Antibody design against a PilZ domain-containing protein

The target is a PilZ domain-containing protein from Sphingomonadaceae.

Target sequence: MATASYGLTEQVAAAERRRAERREVALDTLMADREGRTFAVRILNLSGAGFMAQSEWPLCERAPVRVDIPTIGWLRAEIVWVLGDRVGGNFREPIDAEAFATFVKVFGEHPRG

Starting antibody Fv, numbered sequentially along each chain: VH: QVQLVQSGAEVKKPGASVKVSCKASGYNIIRYAFHWVRQAPGQRPEWMGWIQTYRGTTKYSQKFQDRVNLTRDTSASTVFMELINLRFEDTAIYYCIRLFTYDPWGQGTLVTVSS VL: EIVLTQSPLSLPVTLGQPASISCRSSQDLTASNGVTYLNWFQQRPGQSPRRLIYKASNRDSGVPDRFSGSGSGTDFTLRISRVEAEDIGVYYCMQNLQEPITFGQGTRLEIK

Nothing here is measured: every structure and every effect on binding is a model's prediction.

Problem. How do VH Y32N and F100Y, with VL S32E and Y37P, affect complex formation?

Solution. It is predicted to be disfavoured. VH F100 lies against target D28, A40, V41, R42 and E56, whereas tyrosine, in a shifted pose, meets V41, R42 and Q54. VL Y37 hydrogen-bonds to the target E56 backbone, which proline's side chain cannot do. Both position 32 residues remain peripheral. The starting design stays as the current lead.

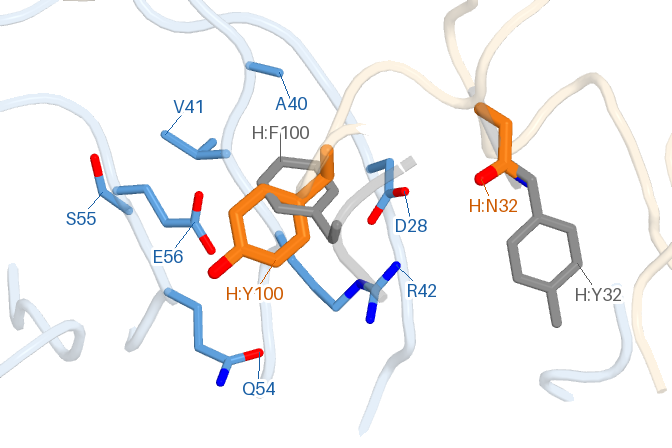
VH F100Y and Y32N near target D28, R42 and E56, with old side chains gray, new ones orange and target residues blue. Each close-up shows one of several predicted models, with close polar atoms joined by dashes; some don't hold up in repeat predictions, and the text doesn't count them.

Problem. With VH Y27F, A33I and Y54K, plus VL N33T, is binding stronger or weaker?

Solution. Much weaker, the model predicts, and it finds no reliable pose. In the current lead, the VH A33 backbone hydrogen-bonds to target D28, VH Y54 rests on target P70, and VL N33 bonds to the target G84 backbone. Isoleucine may crowd the first site, and lysine may suit the nonpolar proline poorly, but the cause is unresolved. We discard the candidate.

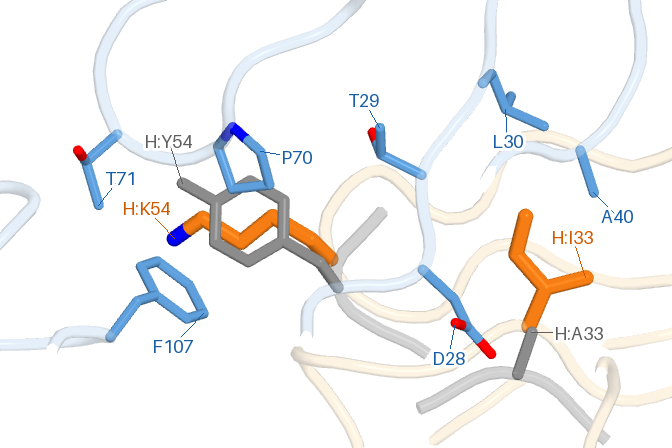
VH A33I and Y54K with target D28, L30 and P70.

Problem. A colleague thinks VH Y54L with T101S binds more poorly than the current lead. Is that true?

Solution. No, predicted binding is comparable. Leucine gives up tyrosine's hydrogen bond to the target T71 backbone but still covers target P70, suggesting that nonpolar contact is enough here. VH T101 only grazes target R42, so serine has little to lose. The current lead stands.

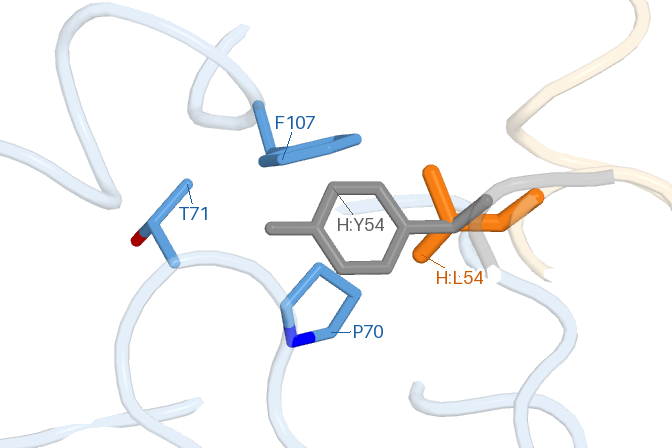
VH Y54L beside target P70, T71 and F107.

Problem. What is the binding outcome of VH R31I and Y32K with VL N33V and N96H?

Solution. A large predicted reduction, with no trustworthy pose. VH R31 normally lies against target F107 and pairs backbones with target D28, while VL N33 and N96 hydrogen-bond to target G84 and E56. Replacing all three may disturb too much, and VH K32 would bring positive charge near target R42. We keep none of these.

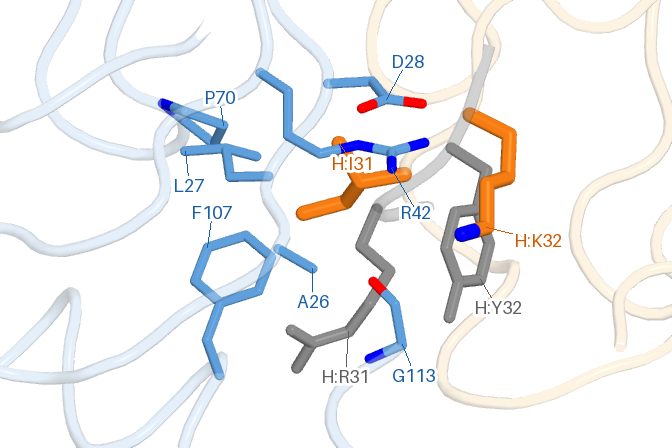
VH R31I and Y32K with target D28, R42 and F107.

Problem. Predict the effect of VH Q52I and Y54L on complex formation.

Solution. Complex formation is predicted to be favoured. VH Q52 touches target L30, while isoleucine reaches T29 and A40 as well. VH L54 covers target P70 and F107, as VH I30 loses contact with the latter. Two aliphatic side chains plausibly suit this largely nonpolar surface. Both changes enter the current lead.

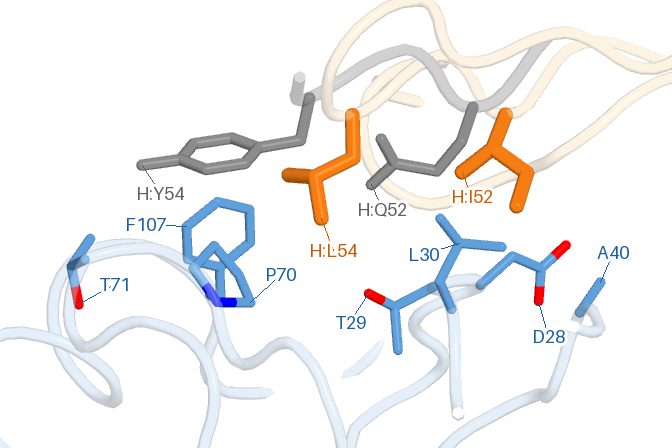
VH Q52I and Y54L against target T29, L30, A40, P70 and F107.

Problem. Pick the word for binding after VH R31E and L54S: stronger or weaker?

Solution. Weaker, by a wide predicted margin. Glutamate preserves the backbone pairing with target D28 and the contact with F107, but loses arginine's hydrogen bond to the F107 backbone. It also sets a negative charge near that aspartate. Serine, small and polar, scarcely reaches target P70 and leaves F107. Either change could be costly, and both are dropped.

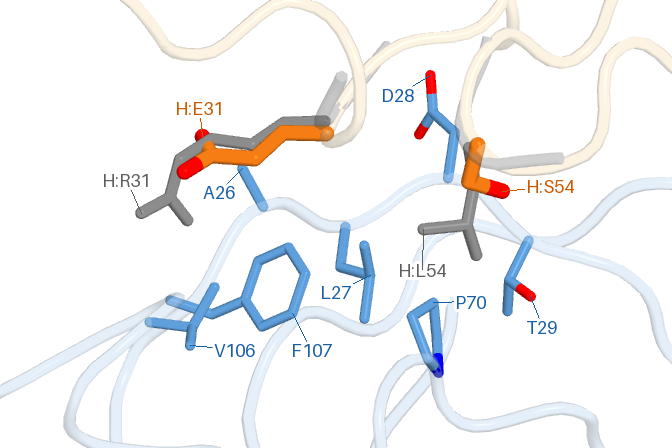
VH R31E and L54S near target D28, P70 and F107.

Problem. Would my colleague be right that VH Y27F with F100P binds more poorly than the current lead?

Solution. Yes, predicted binding is far poorer, and no dependable pose emerges. VH Y27 has no lasting target contact, whereas VH F100 spreads across target D28, A40, V41, R42, Q54 and E56. Proline removes the aromatic ring and constrains the backbone, so it may distort CDR-H3, though it is not tested alone. The current lead stays.

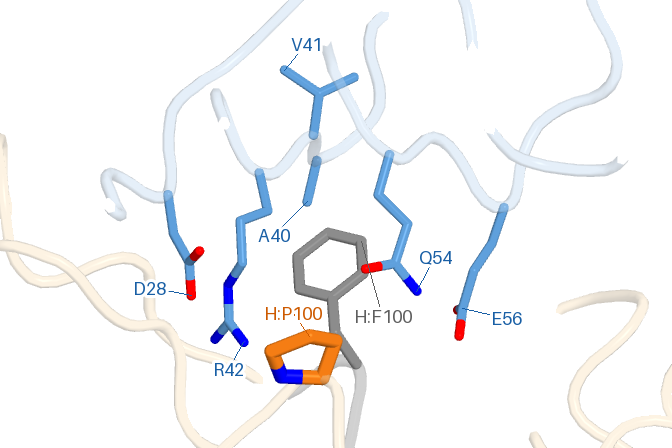
VH F100P, superimposed on the current lead's pose, with target A40, V41, R42 and E56.

Problem. What happens to binding with VH T101S and VL V35Y?

Solution. An improvement is predicted. VL V35 touches target G84 and D85, while tyrosine extends along V82, L83 and G84 and hydrogen-bonds to the G84 backbone. A flat ring with a hydroxyl plausibly suits that mix of nonpolar surface and exposed backbone. VH S101 makes no lasting contact, and the salt bridge from VL K55 to target D85 disappears. We carry both changes forward.

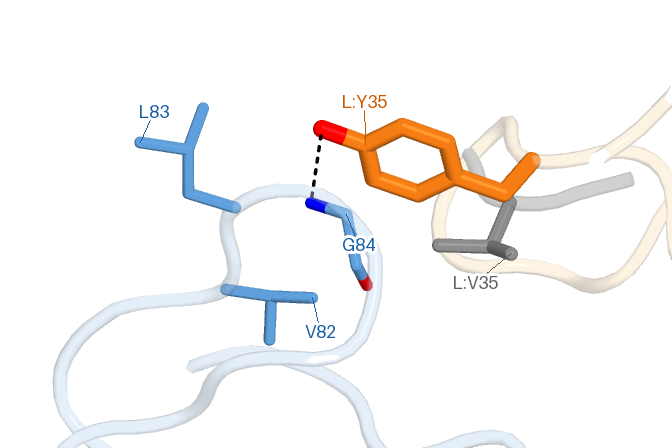
VL V35Y beside target V82, L83 and G84, with the unchanged binder superimposed on the candidate's pose.

Problem. How does complex formation respond to VH A33S and L99Y with VL K55R and L97Y?

Solution. The model favours it. VH S33 keeps alanine's backbone bond to target D28 and adds another hydrogen bond with little extra bulk. VH L99 offers a backbone bond to target R42; tyrosine instead bonds to W57 and the A40 backbone and rests against E56. VL R55 and Y97 turn glancing contacts into firmer ones with target G84 and P58, respectively. Credit cannot be divided, and all four join the current lead.

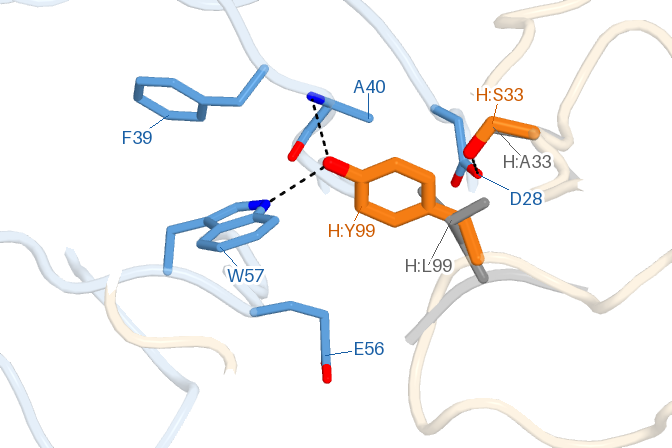
VH L99Y and A33S with target D28, A40, E56 and W57.

Problem. Stronger or weaker: how does the candidate with VH F100I and VL Y37N bind?

Solution. Neither; it is predicted to be about equal. Isoleucine retains target V41, R42 and Q54 but lets go of D28, A40 and E56. VL N37 trades tyrosine's contact with target W57 and P58 for a hydrogen bond to the E56 backbone. A new bond from VH S101 to target Q54 may help compensate. We keep the current lead.

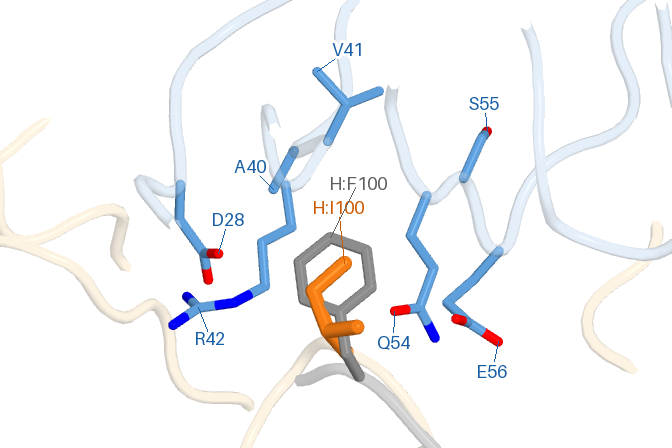
VH F100I near target V41, R42 and Q54.

Problem. My colleague expects poorer binding from VH T57A with VL S32N, N33D and Y35W. Do you agree?

Solution. Yes, it is predicted to be much poorer. VH A57 largely loses threonine's contact with target L30. VL N32 gains contact with target C60, but VL D33 loses asparagine's bond to the L59 backbone, perhaps because aspartate lacks a side-chain donor. VL W35 holds none of tyrosine's contacts with target V82 to G84, so a larger ring need not cover more. All four are set aside.

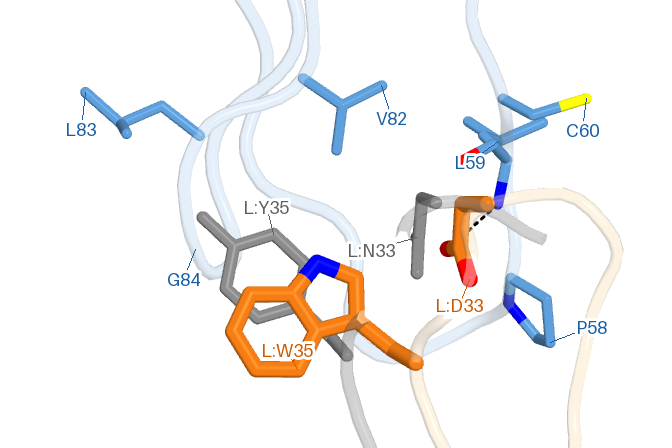
VL N33D and Y35W near target L59, C60 and V82 to G84.

Problem. What is the outcome for binding of VH I52F and R55S with VL R55K and Y97L?

Solution. A steep predicted reduction. VH F52 keeps target T29 and L30 but exchanges A40 for the charged D28, possibly a poorer fit. VH S55 loses the salt bridge to target D68. Of the two VL reversions, K55 still meets target G84, while L97 only brushes P58. No single cause is isolated, and the current lead remains.

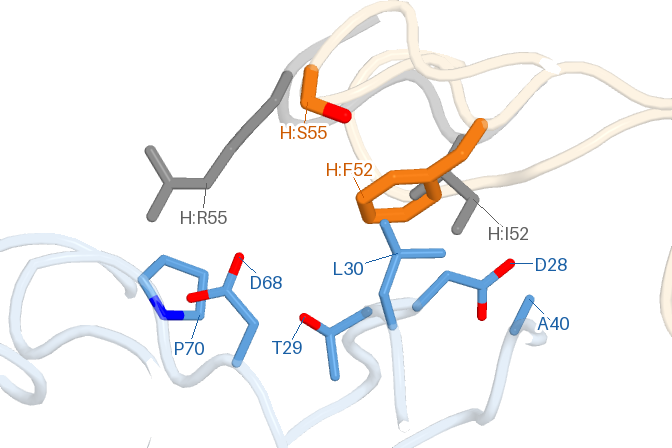
VH I52F and R55S with target D28, L30, A40 and D68.

Problem. Predict what VH Y32F and Y99S do to complex formation.

Solution. They are predicted to leave it essentially unaffected. VH F32 still lies against target R42, without tyrosine's hydrogen bond. VH S99 gives up the bonds to target A40 and W57, while VH H35 and the VH F100 backbone gain bonds to target E56. Neighbours may therefore make up for the missing ring. Neither change is adopted.

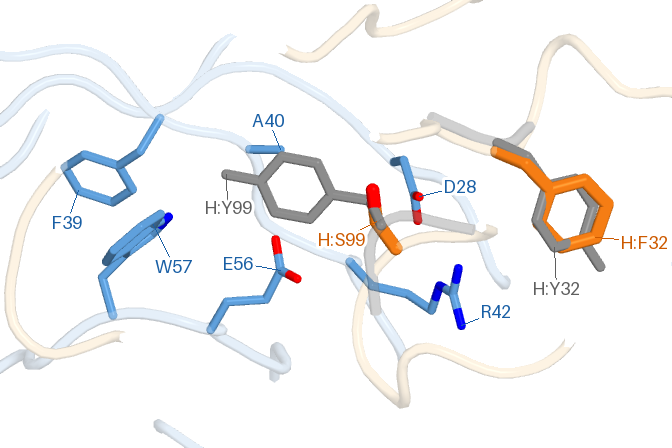
VH Y99S and Y32F near target A40, R42, E56 and W57.

Problem. Does VH L54V with Y99S make binding stronger or weaker?

Solution. Neither, according to the prediction. Valine preserves leucine's contacts with target P70 and F107 and adds L27, consistent with a site that accepts several hydrophobic shapes. VH S99 again sheds tyrosine's contacts, and VH H35 again bonds to target E56. VH Y99 thus seems dispensable despite its many interactions. The current lead is unchanged.

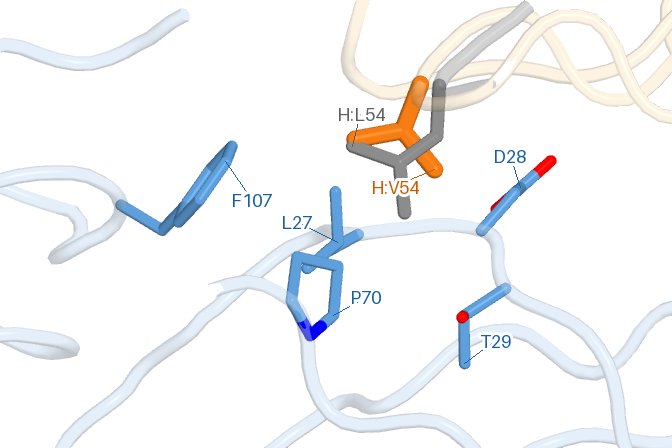
VH L54V against target L27, P70 and F107.

Problem. Is my colleague correct that VH R55H with F100Q binds more poorly than the current lead?

Solution. No, the modelled binding is comparable. Histidine loses the salt bridge to target D68, and glutamine keeps only target R42 from phenylalanine's broad footprint. Meanwhile VH S101 bonds to target Q54, and VH R98 no longer sits near the like-charged target R42. These shifts may offset the losses, but the contacts do not fully explain the tie. We retain the current lead.

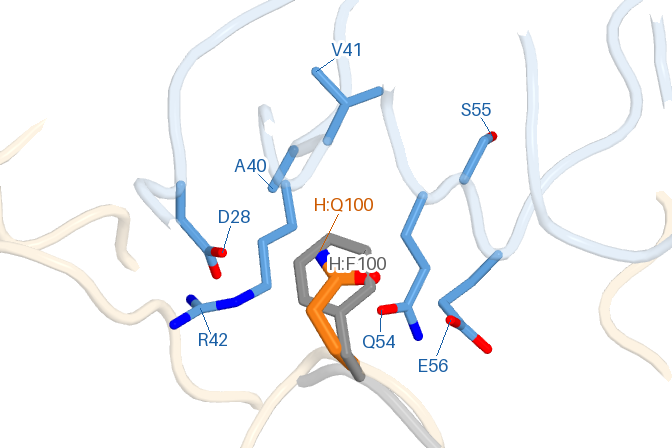
VH F100Q near target D28, A40, R42 and Q54.

Problem. What binding outcome follows from VL Y35M and Y37H?

Solution. A predicted reduction. VL M35 still touches target G84 but loses the hydrogen bond and the reach to V82 and L83. VL H37 keeps target P58 but leaves W57, and VL N96 loses its hold on target E56 and W57. Thinner coverage of both patches probably explains the decline, and we drop both changes.

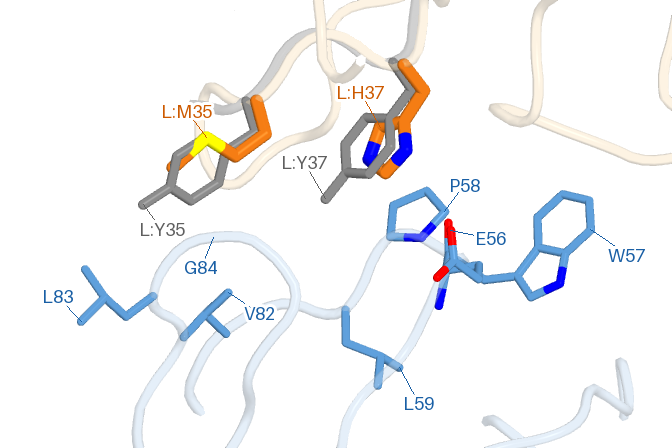
VL Y35M and Y37H with target W57, P58 and V82 to G84.

The best design overall carries VH A33S, Q52I, Y54L, L99Y and T101S, with VL V35Y, K55R and L97Y. It is predicted to bind far better than the start, with a confidently modelled interface.

Final sequence: VH: QVQLVQSGAEVKKPGASVKVSCKASGYNIIRYSFHWVRQAPGQRPEWMGWIITLRGTTKYSQKFQDRVNLTRDTSASTVFMELINLRFEDTAIYYCIRYFSYDPWGQGTLVTVSS VL: EIVLTQSPLSLPVTLGQPASISCRSSQDLTASNGYTYLNWFQQRPGQSPRRLIYRASNRDSGVPDRFSGSGSGTDFTLRISRVEAEDIGVYYCMQNYQEPITFGQGTRLEIK

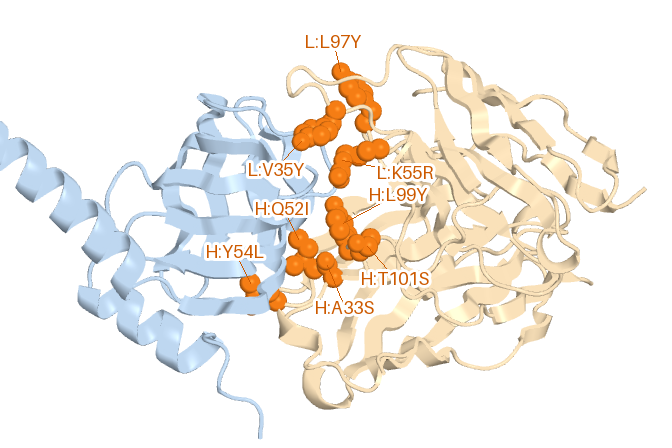
The whole final complex, with the target pale blue, the binder pale orange and side chains that differ from the start as orange spheres.

What does this target want? The predictions favour nonpolar cover for target L30, A40, P70 and F107, supplied by VH W50, isoleucine at VH 52, and leucine or valine at VH 54. Around target D28, they favour arginine at VH 31 and a small residue such as serine at VH 33. They also favour tyrosine at VL 35 along target V82 to G84, and asparagine at VL 33 to bond with the target backbone.

Target E56, W57 and P58 are met by VL Y37, N96 and Y97 and by VH Y99, although serine can replace the last. VH F100 is central yet accepts isoleucine or glutamine in the combinations tried, and the VH R55 salt bridge appears optional.

The predictions argue against proline at VH 100 or VL 37, acidic residues at VH 31 or VL 33, serine or lysine at VH 54, greater bulk at VH 33 or 52, and tryptophan or methionine at VL 35. Each appears only alongside other changes, so these cautions remain inferences.